Side-chain replacements in a minibinder against an HTH cro/C1-type domain-containing protein

The target is an HTH cro/C1-type domain-containing protein.

Target sequence: MDLGSTIKKRRKLKGFTQGEFAPICGITQTYLSQIETNQKEPNLSILKTIAEKLSVPLPILFFQSITEDDVQPAKKEFFNAISPSVKQIIDEIFTV

Starting binder sequence: SGEERRFLEEALSELRRLREAKRRGDDLPEVERQASRVIAALPLFLVKDEEIREAVLEDVRNQ

Predicted complex (target, then binder):
């Protein structure tokens, strides 16, 4: 799962630097940097806070973070077929 | 399967309807709430990791 890239994208869309966003989430800037580079996985409580402060529902954060490796082998073709369309719709509905 | 394909087609159809509602300027909090519920079902269907599925289910239950 690439939560880091998704969080970084959404943070930048909100117009926050890491230095601005980390205190808002109640975490250190170092920890936020580690999250965004996938060096550390935040627990569910921290993810919920990040999603709240990004004004995005947690299921959206998860869907945008799914990679092909996360997908059940039998369902990879379905994922590849729908993922671009769903991500485009997400970007239009859940704009800043 | 045909049931799985229909599920995904229905999810996409609903998301496209919600995108049109957003474009019309309809009740934005409600459009986002409905879109979130439709999209929450996709990780549950697609993902192999049980911890991710449980996290999504917990989030849905708390809405």
């Amino acid at each position: 799962m690439d939560l880091g890239s998704t969080i970084k994208k959404r943070r930048k869309l909100k117009g926050f630097t890491q230095g601005e966003f980390a205190p808002i989430c109640g975490i250190t800037q170092t920890y936020l940097s580690q999250i965004e580079t996938n060096q550390k996985e935040p627990n569910l409580s921290i993810l919920k806070t990040i999603a709240e402060k990004l004004s995005v529902p947690l299921p959206i954060l998860f869907f945008q973070s799914i990679t092909e490796d996360d997908v059940q082998p039998a369902k990879k073709e379905f994922f590849n077929a729908i993922s671009p369309s769903v991500k485009q719709i997400i970007d239009e509905i859940f704009t800043v | 399967s045909g049931e799985e394909r229909r599920f995904l087609e229905e999810a996409l159809s609903e998301l496209r309807r919600l995108r049109e509602a957003k474009r019309r300027g309809d009740d934005l909090p409600e459009v986002e709430r409905q879109a979130s519920r439709v999209i929450a079902a996709l990780p549950l269907f697609l993902v192999k990791d049980e911890e991710i599925r449980e996290a999504v289910l917990e989030d849905v239950r708390n809405q």

Every structure and binding outcome here is a computed prediction, with no experimental measurement behind it.

In trial 1, the Ala35Gly/Leu42Pro/Arg53Glu variant shows greatly reduced predicted binding compared with the starting design, which is kept. In binder helix 2, Ala35 originally rests against target Ile93 and Phe94, and Leu42 against target Phe63, Ile82 and Val86. Arg53, in helix 3, only grazes target Gln72. The variant cannot be placed reliably on the target. Glycine and proline both tend to destabilize helices, so helix 2 may be disrupted, although no single replacement can be blamed.

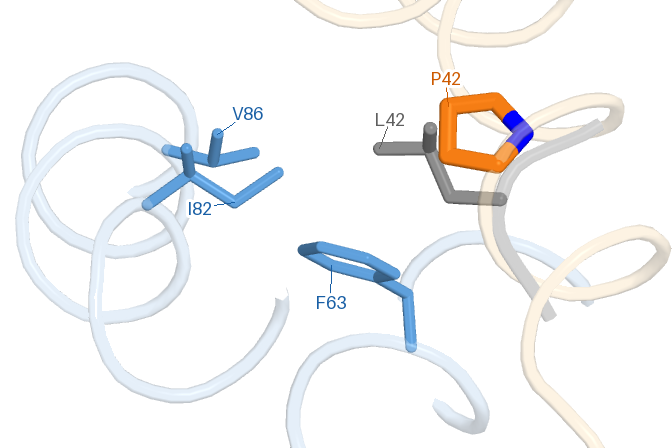
Leu42Pro beside target Phe63, Ile82 and Val86, with the old side chain gray, the new one orange and target residues blue. Throughout, dashed lines are the polar contacts of just the one model drawn; the text follows the consensus of the predictions, so the two can differ.

Trial 2 makes Ile39Ala, which lowers predicted affinity. From helix 2, Ile39 reaches target Ile60, Phe63 and Ile90. Alanine falls short of Phe63, and binder Leu15 also loses target Val86 and Ile89. A methyl group is probably too small to fill this hydrophobic site.

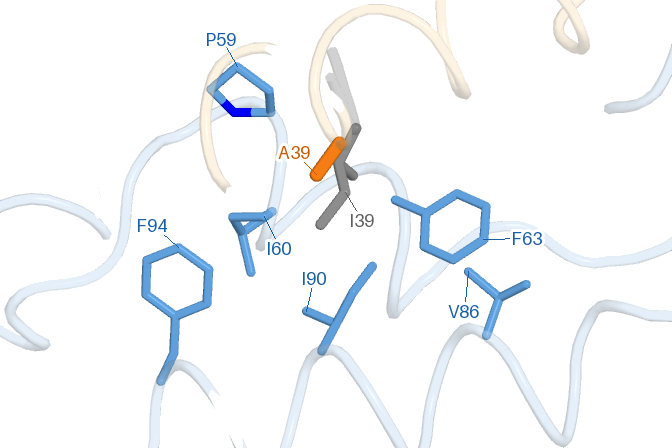
Ile39Ala among target residues including Ile60, Phe63 and Ile90.

What Ala35Val does in trial 3 is reduce predicted binding. Valine meets the same target residues as alanine, Ile93 and Phe94, while binder Pro43 loses contact with target Phe63. The branched side chain may shift the seating of helix 2 in this design, though the local contacts offer no clear explanation.

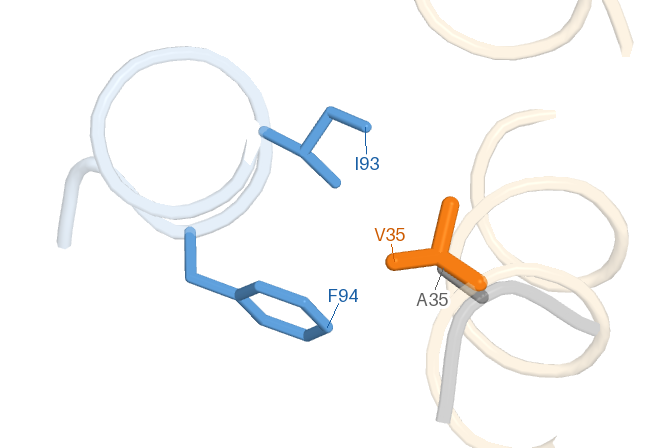
Ala35Val next to target Ile93 and Phe94.

With Leu8Glu/Val31Ala/Glu32Pro, in trial 4, predicted binding suffers severely. Position 8, in binder helix 1, still touches target Phe78, but now sets a charge against the aromatic ring. In helix 2, position 31 gives up a marginal contact with target Ile93, and position 32 leaves target Phe94. Either a partly buried carboxylate or a proline within the helix could be costly; the trial does not separate them.

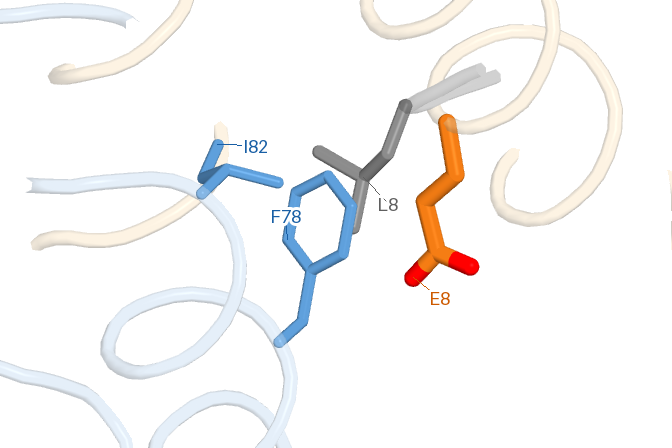
Leu8Glu near target Phe78 and Ile82.

In trial 5, the Lys22His/Arg53Asn variant shows improved predicted binding and becomes the best design so far. Lys22, in helix 1, donates hydrogen bonds to target Thr95 and the backbone of Glu92 and Ile93, whereas histidine lies against Ile93. Asn53 drops arginine's faint contact with target Gln72, and binder Leu46 gains target Val71. Exposed hydrogen bonds compete with water and may be cheap to lose, but which replacement helps is unresolved.

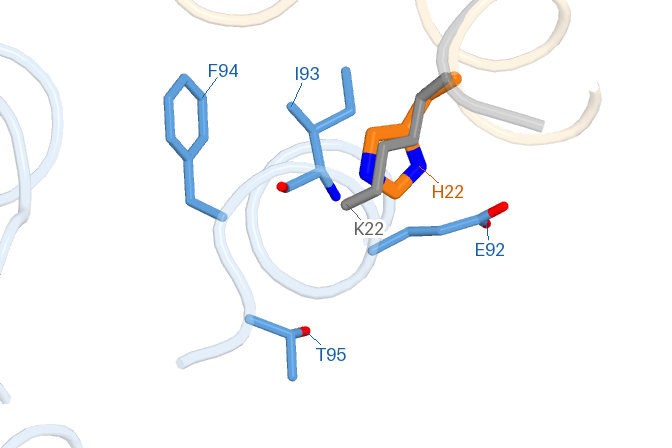
Lys22His with target Glu92, Ile93, Phe94 and Thr95.

Trial 6 adds Leu46Gly to this new design, and it sharply lowers predicted affinity. At the end of helix 2, Leu46 nestles against target Val71 and Phe79 and forms a backbone hydrogen bond with target Gln72. Glycine retains only that bond, and binder Leu42 and Pro43 both lose target Phe63. The leucine side chain appears to anchor this whole end of the helix.

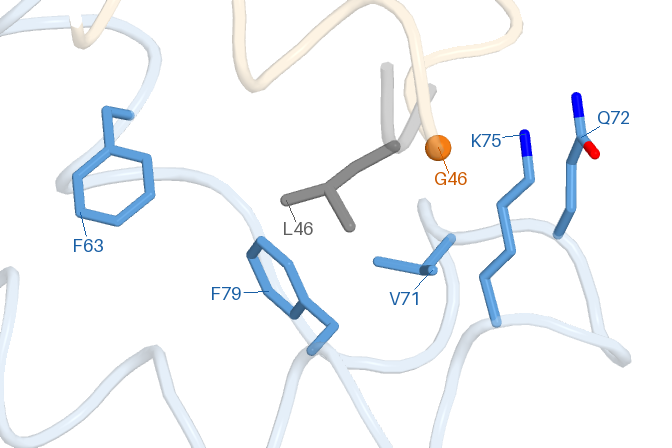
Leu46Gly among target residues including Val71, Gln72 and Phe79.

The effect of His22Lys/Lys48Pro/Val56Ser in trial 7 is to reduce predicted binding. Lys22 recovers its hydrogen bonds to the target backbone, and Pro48, in the binder's loop, still touches target Gln72. In helix 3, Val56 covers target Pro59 and Phe62, but the smaller, polar serine hardly reaches Phe62. Lost hydrophobic packing and a stiffened loop are both plausible causes.

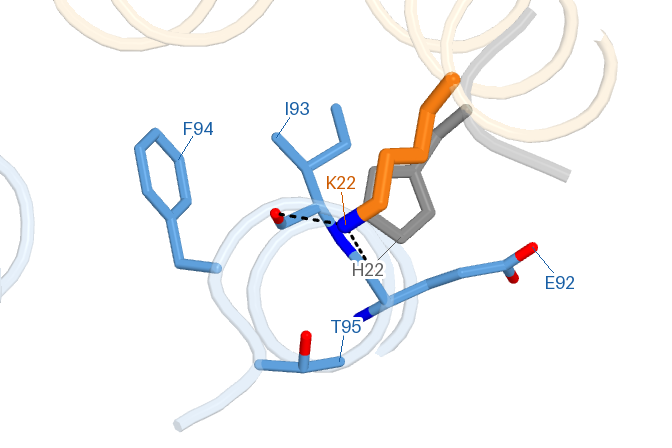
His22Lys with target Glu92, Ile93, Phe94 and Thr95.

In the case of Ser36Asp/Glu51Lys/Glu58Arg, trial 8, predicted binding suffers badly. Position 36, in helix 2, stays against target Pro57, now bringing a charge to a nonpolar neighbor. In helix 3, position 51 loses a glancing contact with target Leu44, and position 58 loses its salt bridge to target Lys48. Binder Asp59 takes over that bridge, so the cost of stripping water from Asp36 may matter too, though its share is unknown.

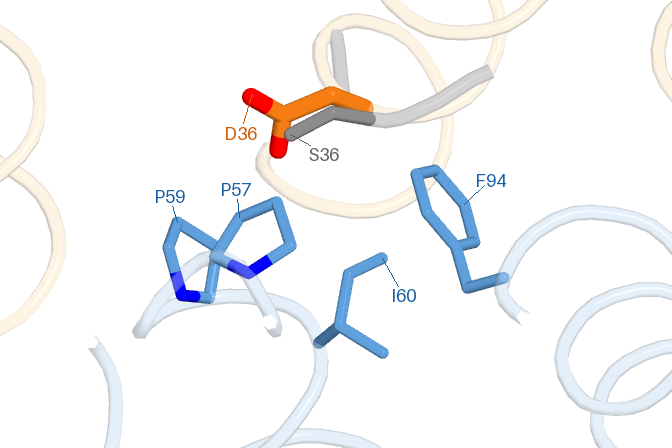
Ser36Asp near target Pro57, Pro59, Ile60 and Phe94.

In trial 9, the Arg19His/Ile52Trp variant shows reduced predicted binding. In helix 1, His19 keeps target Ile89 and Glu92, adds Ile93, and hydrogen-bonds to Glu92 in place of Gln88. In helix 3, Trp52 extends beyond target Met1 and Phe62 to Leu3, Glu41 and Leu47. However, binder Glu4, Leu15 and Arg23 each lose packing against the target, suggesting that the local gains come at the expense of the fit along helix 1.

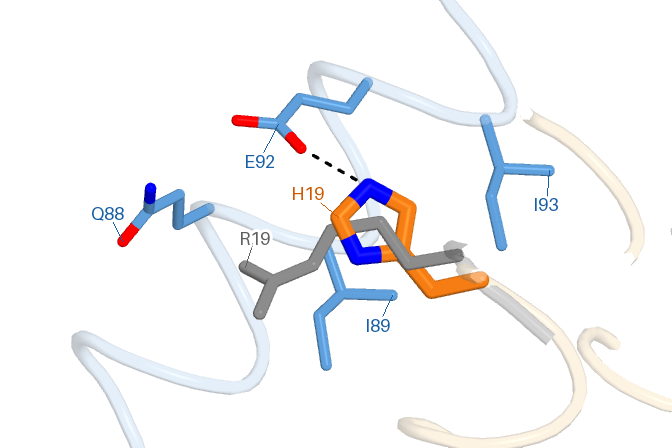
Arg19His with target Gln88, Ile89, Glu92 and Ile93.

Trial 10 makes Glu4Asp/Leu8Val/Glu32Gln, which raises predicted affinity, and all three join the best design so far. The shorter helix 1 side chains keep their partners, Asp4 touching target Phe78 and Val8 touching Phe78 and Ile82. Gln32 remains on target Phe94 and adds a hydrogen bond to the Ile93 backbone, while binder Arg5 and His22 also gain contacts. An amide can donate a hydrogen bond where a carboxylate cannot, which may contribute to the joint result.

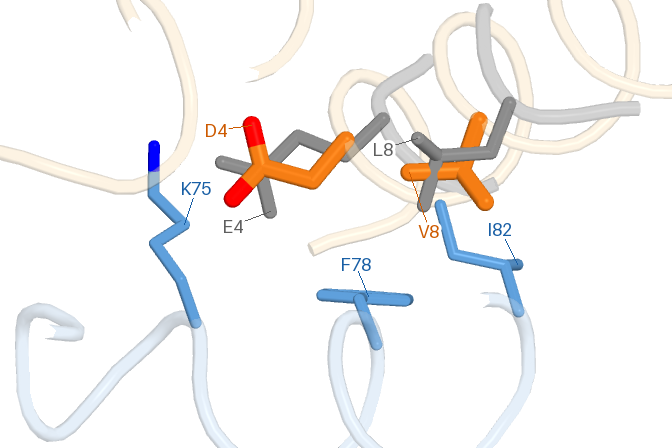
Leu8Val and Glu4Asp beside target Lys75, Phe78 and Ile82.

What Pro43Leu does in trial 11 is boost predicted binding, and it too is carried forward. Pro43, late in helix 2, touches target Phe63 and Ile66. Leucine keeps both and extends to target Pro59 and Phe62, and binder Ile39 also gains Pro59. This single replacement probably works by filling the hydrophobic surface more completely, and restoring a backbone amide hydrogen may also steady the helix.

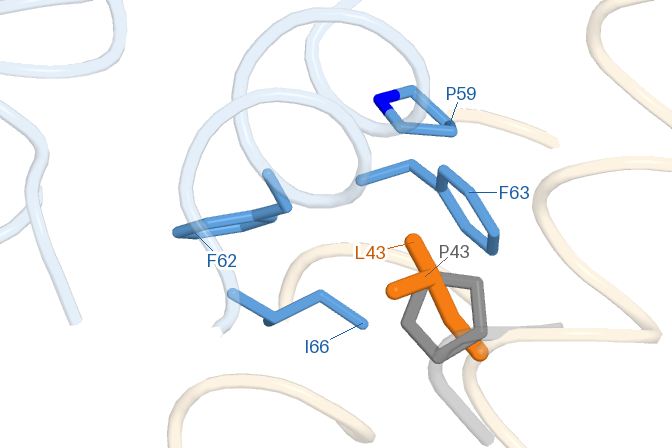
Pro43Leu with target Pro59, Phe62, Phe63 and Ile66.

With Leu46Phe, in trial 12, predicted binding is essentially unaffected, and leucine stays. The ring keeps target Val71 and Phe79, loses Phe63 and reaches Lys75, Phe78 and Ile82; the backbone bond to Gln72 persists. Meanwhile, binder Asp4 loses its salt bridge to target Lys75, and binder Phe45 leaves Phe78. Taken with the glycine result, this suggests that position 46 needs hydrophobic bulk but accepts different shapes.

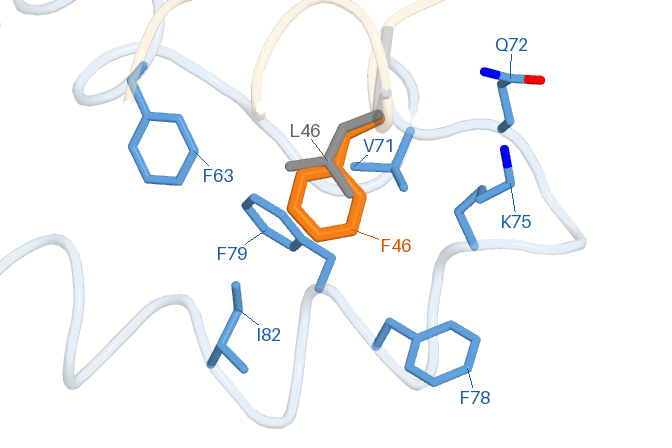
Leu46Phe among target residues including Val71, Lys75, Phe78 and Phe79.

In trial 13, the His22Lys/Leu28Ile variant shows about the same predicted binding and is not adopted. Lys22 stays against target Ile93 and trades histidine's packing on Glu92 for a hydrogen bond to its backbone. Position 28, in helix 2, loses a slight touch on target Ile93. Either residue seems acceptable at binder position 22, which cautions against crediting histidine alone for trial 5.

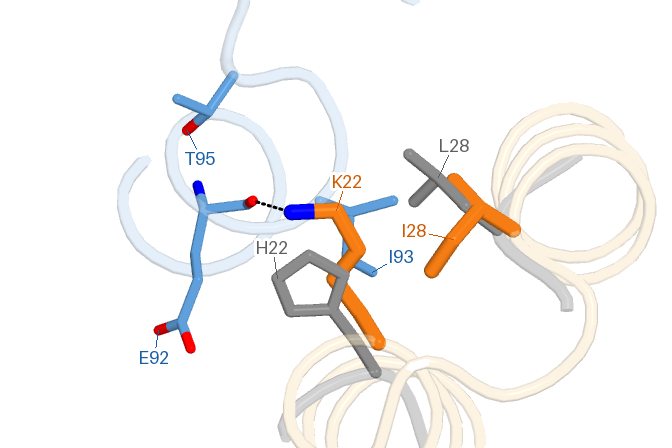
His22Lys and Leu28Ile near target Glu92, Ile93 and Thr95.

Trial 14 repeats Ala35Val on the best design so far, where it leaves predicted affinity about level, so alanine remains. Both side chains contact target Phe94, although with valine, binder Leu42 and Leu46 lose target Phe63. The penalty seen in trial 3 apparently depends on the surrounding sequence, and in neither setting does the extra bulk help.

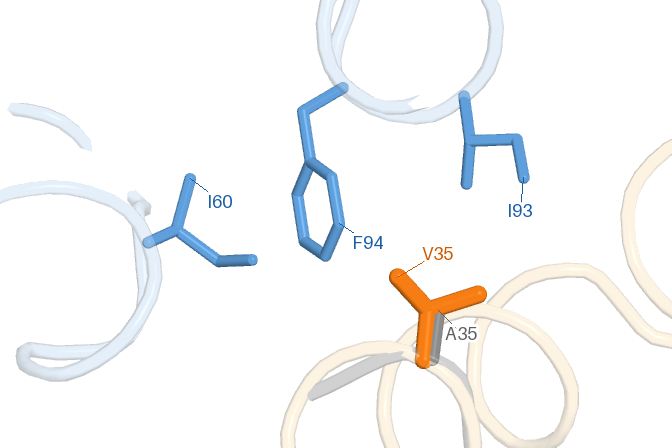
Ala35Val with target Ile60, Ile93 and Phe94.

What Asp4Glu does in trial 15 is leave predicted binding much as it was, and Asp4 is retained. Either acid forms a salt bridge with target Lys75 and leans on Phe78, so length seems unimportant. This reversal suggests that the gain in trial 10 owes more to Leu8Val, Glu32Gln or their combination.

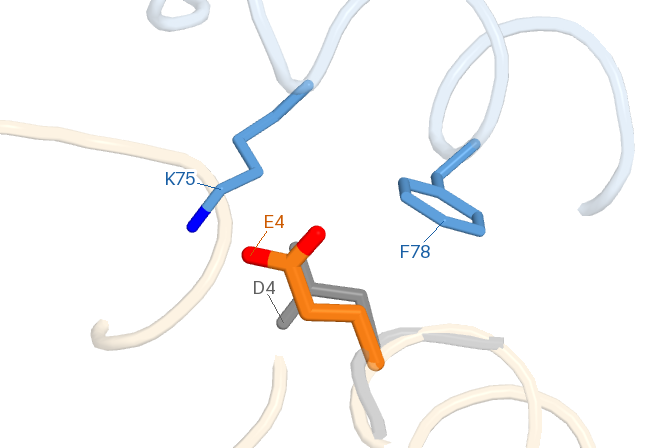
Asp4Glu beside target Lys75 and Phe78.

As for Leu44Phe, in trial 16, predicted binding is little affected, and leucine is kept. This position in binder helix 2 only brushes target Gln72 with either side chain. The larger ring presumably adds nothing because it has so little target surface within reach.

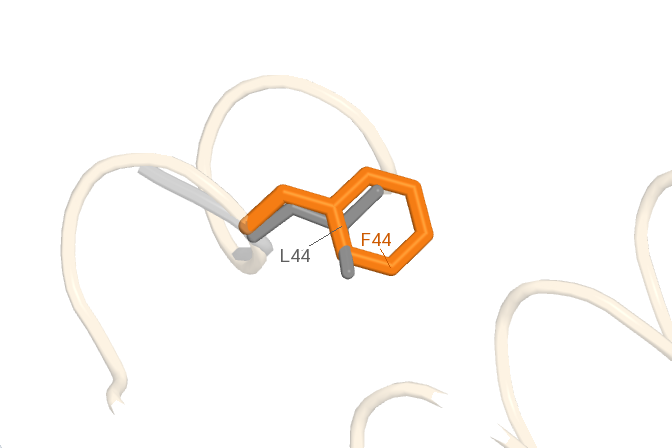
Leu44Phe on the binder, with no target residue close enough to be drawn.

In trial 17, the Leu12Met/Leu28Phe variant shows roughly unchanged predicted binding and is set aside. Leu12, in helix 1, skims target Ile82, Ser85, Val86 and Ile89, whereas flexible methionine settles onto Ile82 and Val86. Phe28 lacks even leucine's slight contact with target Ile93. Binder Leu42 loses target Phe63, which may offset the closer fit at position 12.

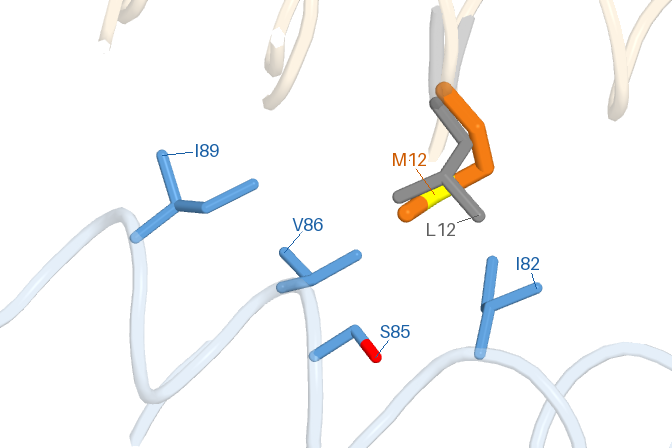
Leu12Met with target Ile82, Ser85, Val86 and Ile89.

Trial 18 makes Ala40Phe, which lowers predicted affinity. In helix 2, the ring finds no partner beyond target Pro59, which alanine already touches. Hydrogen bonds form around the binder's loop, while binder Asp4 loses its salt bridge to target Lys75. The binder may be shifting to accommodate a side chain too large for the site.

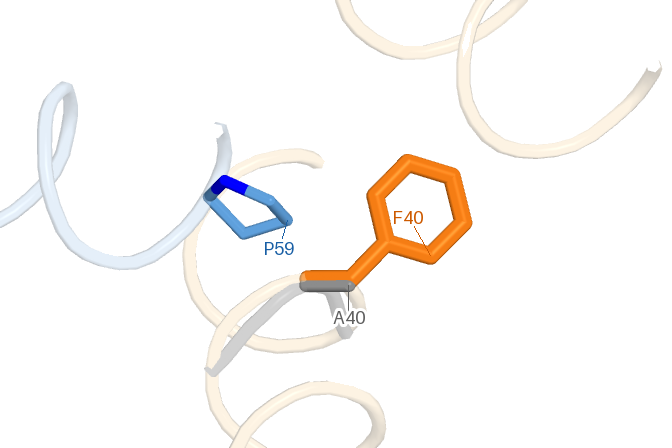
Ala40Phe next to target Pro59.

The best design overall is the one from trial 11. It carries Glu4Asp/Leu8Val/Lys22His/Glu32Gln/Pro43Leu/Arg53Asn, has a confidently modelled interface, and is predicted to bind far better than the starting design.

Final binder sequence: SGEDRRFVEEALSELRRLREAHRRGDDLPEVQRQASRVIAALLLFLVKDEEINEAVLEDVRNQ

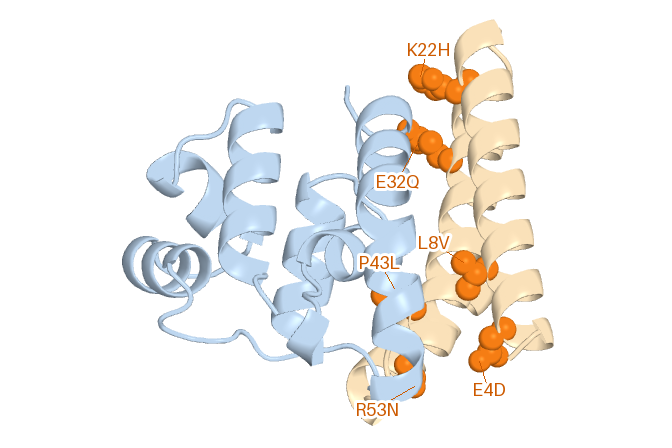
The whole final complex, with the target pale blue, the binder pale orange and side chains that differ from the start as orange spheres.

The predictions favor a binder whose helix 2 covers the target's hydrophobic surface with substantial nonpolar side chains. Binder Ile39 lies against target Ile60, Phe63 and Ile90; Leu43 against Pro59, Phe62, Phe63 and Ile66; and leucine or phenylalanine at 46 against Val71 and Phe79. Binder Leu42 belongs to the same cluster, though it is never changed alone. Between these residues, alanine suffices at binder positions 35 and 40.

Around this core, the favored designs keep nonpolar residues at binder position 8, facing target Phe78, at 15, facing Val86 and Ile89, and at 52 and 56, facing Phe62. At the edges, they pair acids at binder positions 4 and 58 with target Lys75 and Lys48, binder Arg23 with target Glu92, and binder Gln32 with the backbone of target Ile93. Binder positions 12, 22, 28 and 44 appear more tolerant.

The predictions argue against trimming binder position 39 to alanine or 46 to glycine, and against a large ring at 40. Less directly, because these replacements come in groups, they disfavor new prolines or glycines within helix 2, acids at 8 or 36, tryptophan at 52 and a small polar residue at 56.